Mutating an antibody Fv against a DUF2789 domain-containing protein

The target was a DUF2789 domain-containing protein from Oceanospirillaceae: MLYYDTEMQQLFKQLGLNDDPDSIDDFIEQNKIYTHELHIADAPCWSKSQSDFLRESIYYDSKWSDSIDELDIILRN

The starting Fv was: VH: EVQLLESGPGLVKPSQTLSLTCTVSGGSIRRRYFYWSWIRQHPGKGLEWIGYISSSGSTNYNPSLKSRVAMSVDTSKNQFSLTLSSVTAADTAVYYCARQNKEYRDFAIWGQGTLVTVSS VL: DIQMTQSPSSLSASVGDRVTIACRASQSIDDKLNWYQQKPGKAPKLLIYAADRLLSGVPSRFSGSGSGTDFTLTISSVRPEDFATYFCQQGYSTPLTFGQGTKVDIK

Here is the predicted structure of the unmutated complex.
Amino acid sequence: MLYYDTEMQQLFKQLGLNDDPDSIDDFIEQNKIYTHELHIADAPCWSKSQSDFLRESIYYDSKWSDSIDELDIILRN
Amino acid sequence: EVQLLESGPGLVKPSQTLSLTCTVSGGSIRRRYFYWSWIRQHPGKGLEWIGYISSSGSTNYNPSLKSRVAMSVDTSKNQFSLTLSSVTAADTAVYYCARQNKEYRDFAIWGQGTLVTVSS
Amino acid sequence: DIQMTQSPSSLSASVGDRVTIACRASQSIDDKLNWYQQKPGKAPKLLIYAADRLLSGVPSRFSGSGSGTDFTLTISSVRPEDFATYFCQQGYSTPLTFGQGTKVDIK
Repeated sequence: MLYYDTEMQQLFKQLGLNDDPDSIDDFIEQNKIYTHELHIADAPCWSKSQSDFLRESIYYDSKWSDSIDELDIILRN
Repeated sequence: EVQLLESGPGLVKPSQTLSLTCTVSGGSIRRRYFYWSWIRQHPGKGLEWIGYISSSGSTNYNPSLKSRVAMSVDTSKNQFSLTLSSVTAADTAVYYCARQNKEYRDFAIWGQGTLVTVSS
Repeated sequence: DIQMTQSPSSLSASVGDRVTIACRASQSIDDKLNWYQQKPGKAPKLLIYAADRLLSGVPSRFSGSGSGTDFTLTISSVRPEDFATYFCQQGYSTPLTFGQGTKVDIK
């Protein structure tokens, strides 16, 4: 079980997902990205609104960019 | 928020090496979905892409300049740099650093530009 | 290398005119076409990416269209602040290349 900082938990809340550590662990285990070149926003686990949020946040380098980069790493191992 | 600023000498003598540094502020140079690029604009000519470097140090250079160009990145200083060796008057230009989006290869964020003059 | 050719190289317009700028690629670049505005002494400013995607904060009077080899930037009703030079740029393959520019002047 990985420790998740406040910023990661806030990202999950922003995505409309349960943000407790066990729920984050479950999400990550269930939604690993194995396609090396797949953009994180194009992963099949996202709704359209979640995907749009991720893509826009990355493109504009929002306050969420650090947390999204961390999630990207974790989802790919 | 993210801002880029070029720095370096504005005057370089022929046959010497041009050196420029771009400082990234308001954001991190360590971004998976971006490259860090140099672009120049010669007086009376259009824009010329020089090349890019990733935060991991991978480079891609314009073949027209490849033999003379080198780029580096210093993630601890949030900076990336350009050297162009053996300069001539043809290298006189305004030099821009820019953040390049990997997906569409557009340049949404540019530095203000710095004029480099190659003159005796 | 992919050559990008803009037409016209310059044009004159009155405030309120519809302005259209064409950009042609020497080979298909799918939708990897970006448009920039540049005013004297300033860096280029991105307006449109991926042929038709308007950058946040850019006025809706700007639009882009096209795919493959033929692309168009349109200003539906030109304003005084739109008098500038416009560049297209392909993002399909390296080396990344720009059109020669189109200067839009006040009539």

The site was largely helical and rich in acidic residues, including Asp61, Asp66, Asp69 and Asp72. CDR-H1 lay across these and reached Ile40 and Ile58, while CDR-H3 and the light chain gathered around Tyr59, with CDR-L2 also touching Tyr60. Binder residues carry H: or L: for the heavy or light chain, target residues have no prefix, and numbering is sequential along each chain. All structures and outcomes here were computed by a structure prediction model, and none was tested experimentally.

The first mutant was H:S55G + L:S56R. H:Ser55 in CDR-H2 had no stable contact with the target, while L:Ser56 in CDR-L2 rested against Tyr60 and hydrogen-bonded to it through its own backbone. Introducing the pair gave an improvement in predicted binding, and both were kept. The arginine made the same contacts as the serine and the glycine made none, so the contacts did not explain the gain. Extra positive charge may have suited this acidic target.

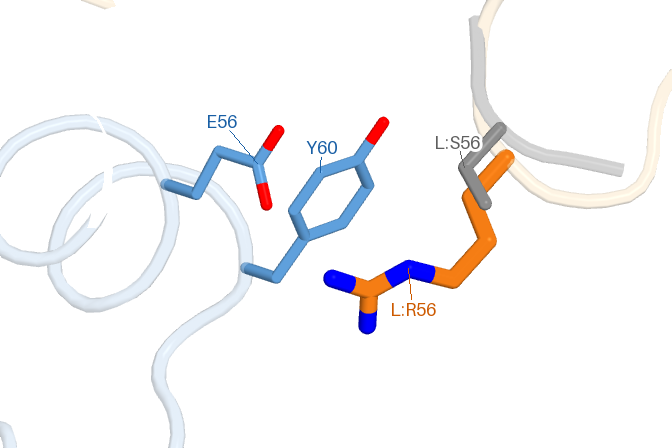
L:S56R beside Glu56 and Tyr60, with the old side chain in gray, the new one in orange and target residues in blue. Dashes in these pictures mark polar contacts in a single prediction; the text follows the consensus of the predictions, so the two can differ.

In H:Y33I + L:Y49L, two tyrosines were replaced. H:Tyr33 in CDR-H1 sat against His39, Ile40, Ile58 and Asp72, and hydrogen-bonded to Asp72, Arg76 and the Ile40 backbone. The framework residue L:Tyr49 leaned on Tyr59. This mutant's predicted affinity seemed far lower than that of the best design so far. It could not be placed reliably on the target. Isoleucine has neither a ring nor a hydroxyl, so losing the H:Tyr33 network was a likely cause, though the light-chain mutation may have contributed.

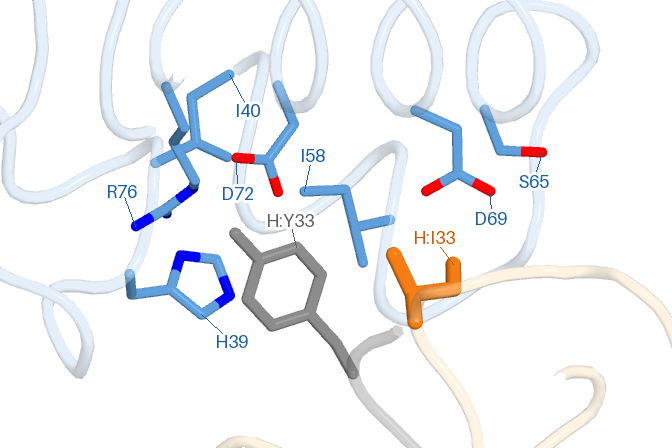
H:Y33I with target residues including His39, Ile40, Ile58, Asp72 and Arg76.

H:Y35D + L:Y49F changed a CDR-H1 tyrosine with no lasting target contact, along with the framework tyrosine next to Tyr59. The prediction marked it as affinity-enhancing, and both mutations were carried forward. H:Asp35 stayed out of contact and L:Phe49 still lay against Tyr59. That suggested the hydroxyl of L:Tyr49 was dispensable, but the contacts did not reveal which mutation helped.

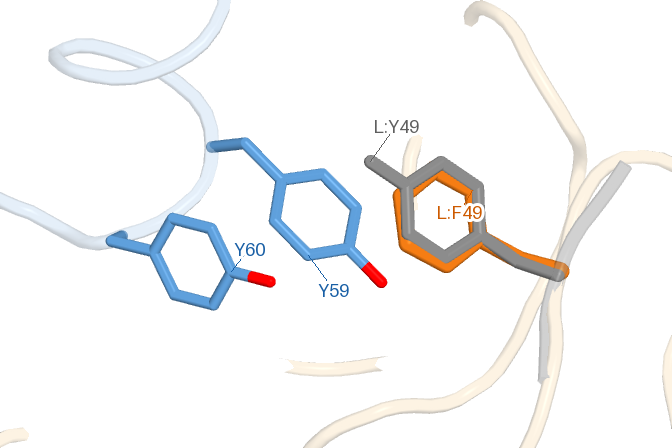
L:Y49F with the target's Tyr59 and Tyr60.

H:Y33E + L:L55I altered the tyrosine spanning Ile40, Ile58 and Asp72, plus a CDR-L2 leucine that touched Tyr59 and Tyr60. Relative to the best design so far, modelled binding deteriorated sharply. No trustworthy bound arrangement emerged. Glutamate would have put a negative charge near Asp72 and removed the aromatic surface, a plausible penalty, although the effect of L:Ile55 could not be separated from it.

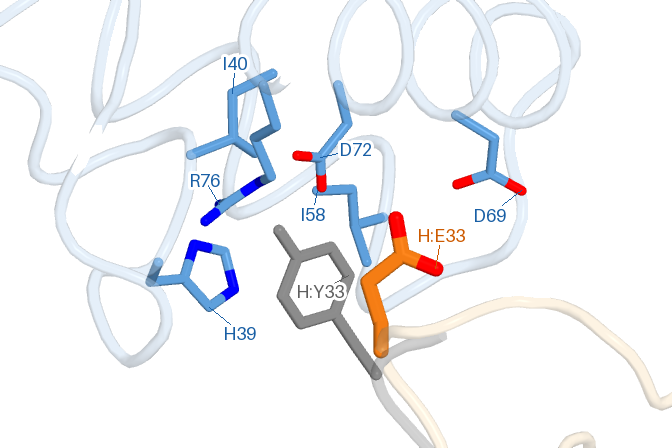
H:Y33E with the target's His39, Ile40, Ile58, Asp69, Asp72 and Arg76.

Next came H:R32S + L:L55E. H:Arg32 in CDR-H1 formed a salt bridge with Asp72 and a hydrogen bond to the His36 backbone, but also pressed against the like-charged Arg76. L:Leu55 covered Tyr59 and Tyr60. This mutant was one to drop, predicted to bind far worse. H:Ser32 hydrogen-bonded to Asp69, and L:Glu55 replaced packing with hydrogen bonds to both tyrosines. CDR-H1 gained contacts at Asp61 and Asp69, but H:Tyr33 lost its hold on His39, the Ile40 backbone and Arg76. The new polar contacts probably could not make up for the lost nonpolar packing and the disturbed tyrosine.

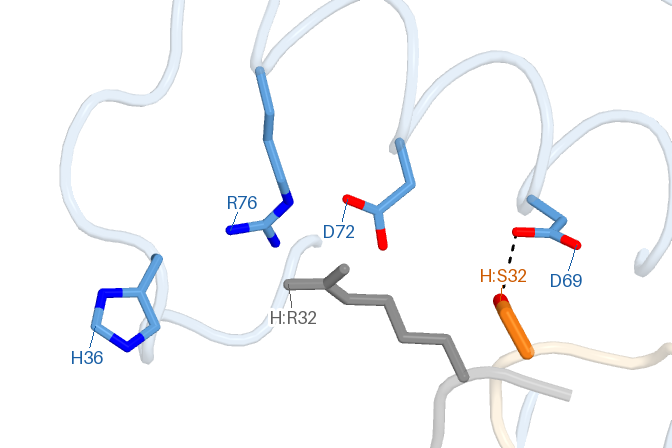
H:R32S with the target's His36, Asp69, Asp72 and Arg76.

H:F34I + H:R99K involved a CDR-H1 phenylalanine then touching Ile58 and Tyr59, and a CDR-H3 arginine that paired with Asp61 and hydrogen-bonded to the Tyr59 backbone. The complex was predicted to be about as tight as that of the best design so far, and the mutations were not adopted. H:Lys99 preserved both interactions, while H:Ile34 fell out of steady contact. Apparently either positive side chain could serve Asp61, and the phenylalanine's packing was not essential.

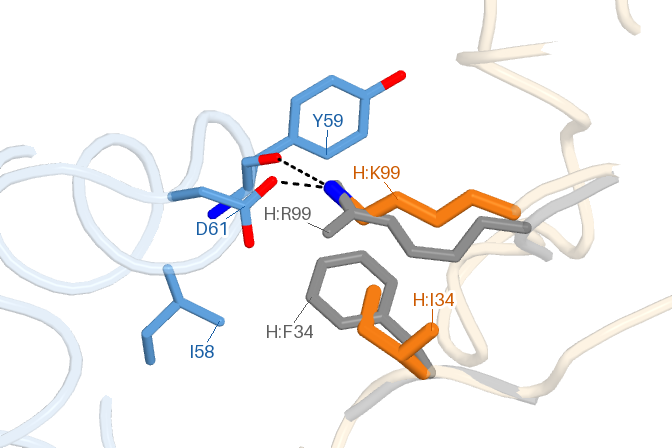
H:F34I + H:R99K with the target's Ile58, Tyr59 and Asp61.

H:R32L + L:G91A replaced the arginine that contacted His36, Asp72 and Arg76, along with a CDR-L3 glycine that had no regular target contact. With these two introduced, computed binding improved, and both stayed in. H:Leu32 nestled against Asp69, Asp72 and Ile73, and its backbone hydrogen-bonded to Asp69. L:Ala91 made no steady contact, and H:Arg99 lost its bond to the Tyr59 backbone. Nonpolar packing and relief from repulsion by Arg76 may have outweighed the lost salt bridge, though an indirect effect of the alanine remained possible.

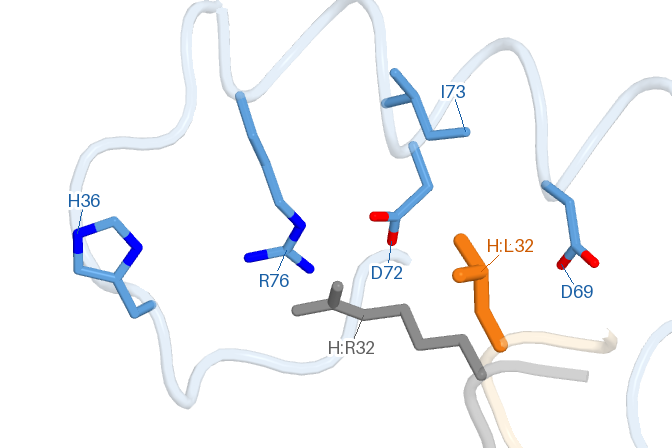
H:R32L with the target's His36, Asp69, Asp72, Ile73 and Arg76.

H:L32R + H:D106I reverted the leucine beside Ile73 and changed a CDR-H3 aspartate that both touched and hydrogen-bonded to Tyr59. Compared with the best design so far, affinity appeared much lower in the prediction. The placement was too uncertain for new contacts to be read. Isoleucine could not supply the aspartate's side-chain hydrogen bond, and the arginine presumably brought back the repulsion from Arg76.

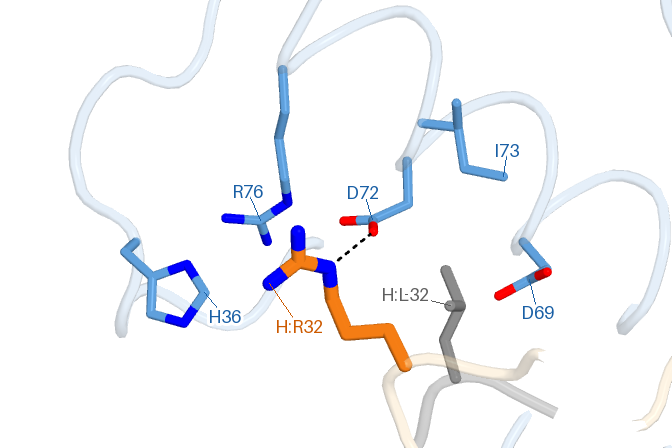
H:L32R with the target's His36, Asp69, Asp72, Ile73 and Arg76.

H:D106Y + L:F49I changed two neighbours of Tyr59, the hydrogen-bonding aspartate and the phenylalanine that lay against it. For this pair, predicted binding fell steeply from that of the best design so far. The model settled on no dependable complex. A bulky tyrosine may have crowded Tyr59 while isoleucine took away an aromatic partner, and either could have done the damage.

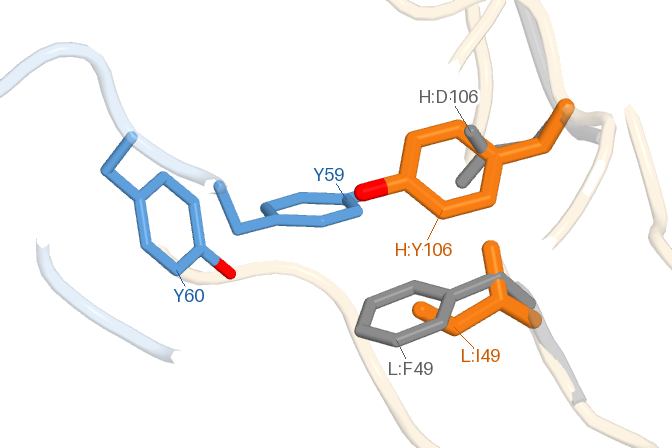
H:D106Y + L:F49I laid onto the earlier design's pose, with the target's Tyr59 and Tyr60.

H:L32R + L:F49Y restored two starting residues, in place of the leucine on Asp69, Asp72 and Ile73 and the phenylalanine on Tyr59. The mutant was dropped, as it was expected to bind worse. H:Arg32 recovered its old contacts, including the close approach to Arg76, and L:Tyr49 still met Tyr59. Elsewhere, packing was lost between H:Arg31 and Ser65, H:Phe34 and Tyr59, and H:Glu103 and His39. This fitted a preference for leucine near Arg76. The decline was milder than with H:L32R + H:D106I, suggesting that H:D106I had carried a cost of its own.

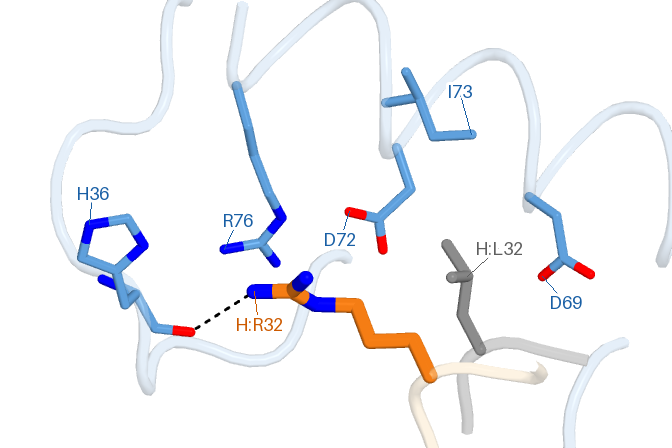
H:L32R among the target's His36, Asp69, Asp72, Ile73 and Arg76.

H:Y33I + H:R99H swapped the tyrosine bonded to Ile40, Asp72 and Arg76, and the arginine paired with Asp61. The modelled complex was far less tight than that of the best design so far. Its geometry could not be assigned with confidence. Besides the missing tyrosine network, a mostly uncharged histidine would probably have been a poorer partner for Asp61 than arginine or lysine.

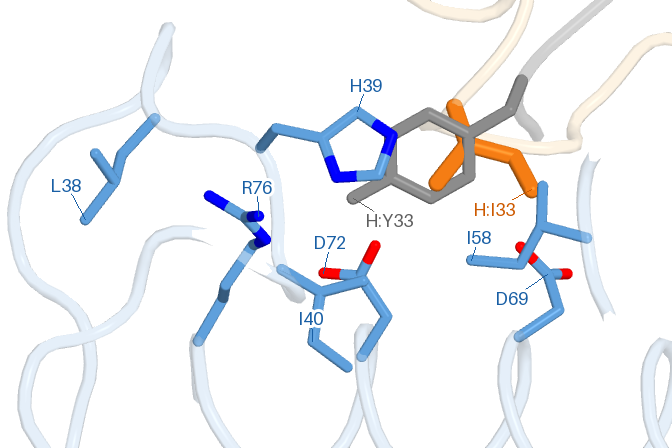
H:Y33I with target residues including Leu38, His39, Ile40, Ile58, Asp72 and Arg76.

H:R31L + H:Y33W lay entirely in CDR-H1. H:Arg31 then touched Ser65 and Asp66 and formed salt bridges with Asp66 and Asp69, while H:Tyr33 held its usual network. Making both mutations brought a large decline in predicted binding. H:Leu31 kept only the Ser65 contact. H:Trp33 still reached His39 and Ile58 and hydrogen-bonded to Asp72, but lost Ile40 and Arg76. H:Leu32 also came away from Ile73, while H:Arg99 added packing against Asp61. Tryptophan seemed only a partial stand-in for tyrosine, and the missing salt bridges may have mattered as much.

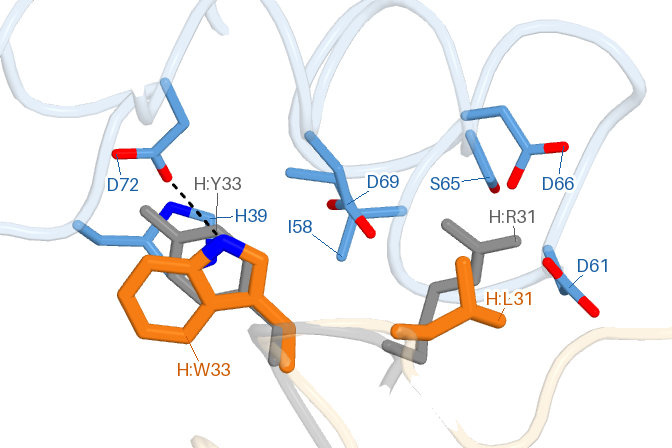
H:R31L + H:Y33W with target residues including His39, Ile58, Ser65, Asp66, Asp69 and Asp72.

H:N101S + H:I109H changed two CDR-H3 residues, an asparagine against Tyr59 and an isoleucine that only grazed Asp61. This mutant's computed affinity looked higher than that of the best design so far, and both mutations were retained. H:Ser101 still touched Tyr59, H:His109 remained at the fringe of Asp61, and H:Arg31 left Ser65. A smaller residue near Tyr59 or a more polar one near Asp61 might have helped, but the contacts offered no clear explanation.

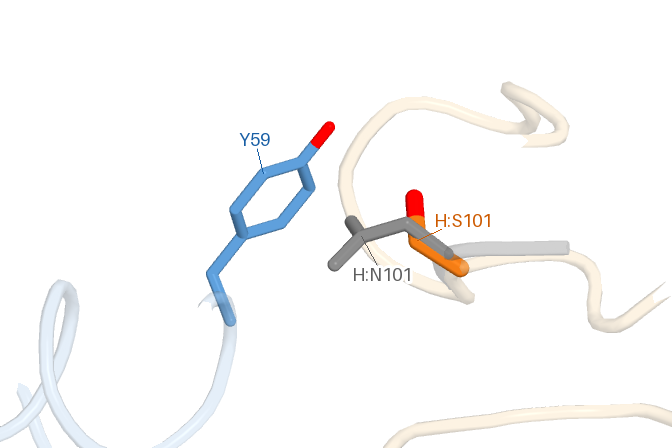
H:N101S with the target's Tyr59.

H:D106S + L:F49Y again altered the aspartate bonded to Tyr59 and the phenylalanine alongside that ring. Relative to the best design so far, predicted binding deteriorated. H:Ser106 kept the hydrogen bond but not the packing, and L:Tyr49 stayed against Tyr59. Aspartate's size or charge may have mattered beyond the hydrogen bond, although L:F49Y had also appeared in an earlier mutant with weaker predicted binding.

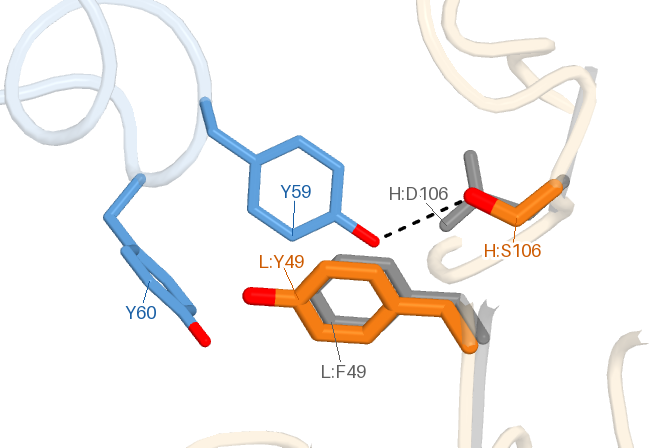
H:D106S + L:F49Y with the target's Tyr59 and Tyr60.

H:S101I + H:Y104L replaced two CDR-H3 residues that both rested on Tyr59. This one was a drop, with worse binding predicted. Both new side chains still reached Tyr59. H:Arg31 regained Ser65 and Asp66, but H:Phe34 lost Ile58 and Tyr59, and H:Glu103 lost a hydrogen bond to His39. The branched isoleucine or the missing aromatic ring may have shifted how the loops sat.

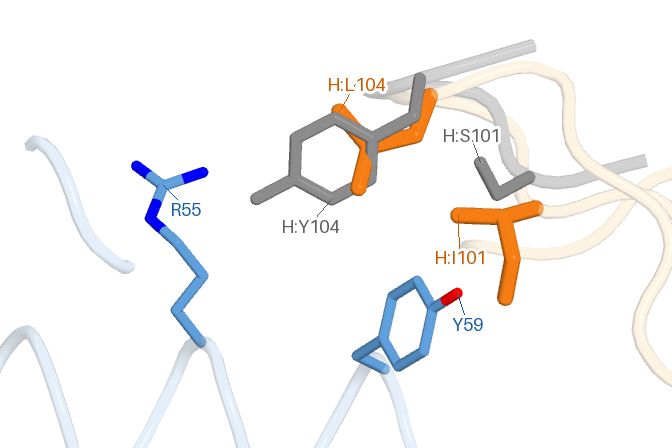
H:S101I + H:Y104L with the target's Arg55 and Tyr59.

The best design overall carried H:R32L + H:Y35D + H:S55G + H:N101S + H:I109H + L:Y49F + L:S56R + L:G91A. It was predicted to bind far better than the start, with a confidently modelled interface in which L:Arg56 also formed a salt bridge with Glu56.

Its sequence was: VH: EVQLLESGPGLVKPSQTLSLTCTVSGGSIRRLYFDWSWIRQHPGKGLEWIGYISGSGSTNYNPSLKSRVAMSVDTSKNQFSLTLSSVTAADTAVYYCARQSKEYRDFAHWGQGTLVTVSS VL: DIQMTQSPSSLSASVGDRVTIACRASQSIDDKLNWYQQKPGKAPKLLIFAADRLLRGVPSRFSGSGSGTDFTLTISSVRPEDFATYFCQQAYSTPLTFGQGTKVDIK

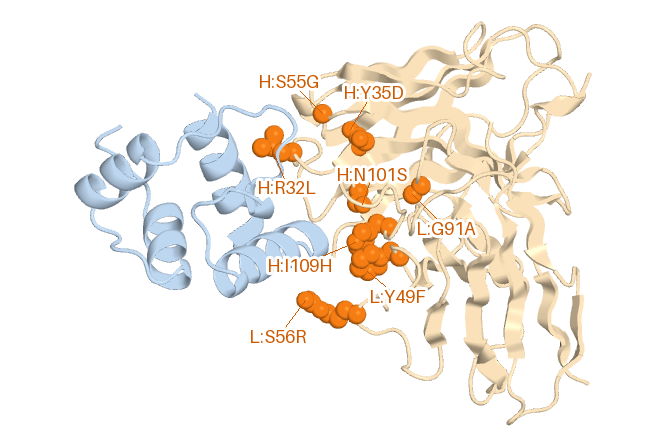
The whole final complex, with the target in pale blue, the binder in pale orange and side chains that differ from the start as orange spheres.

Because mutations always came in pairs, the preferences at single positions were inferences. In CDR-H1, the predictions favored H:Tyr33, which combined packing on Ile40 and Ile58 with hydrogen bonds to Asp72, Arg76 and the Ile40 backbone, next to a nonpolar H:Leu32 against Ile73. They favored positive side chains facing the acidic residues: H:Arg31 at Asp61 and Asp69, H:Arg99 or a lysine at Asp61, and possibly L:Arg56 at Glu56. Around Tyr59 and Tyr60, they favored aromatic L:Phe49 and H:Tyr104, nonpolar L:Leu55, small H:Ser101 and hydrogen-bonding H:Asp106, while H:Phe34 seemed replaceable.

Every mutant that replaced H:Tyr33, H:Asp106 or L:Leu55 was predicted to bind worse, usually by a wide margin. The predictions also argued against removing the positive charge of H:Arg31 or H:Arg99, placing an arginine against Arg76, or exchanging the rings of L:Phe49 and H:Tyr104 for aliphatic side chains.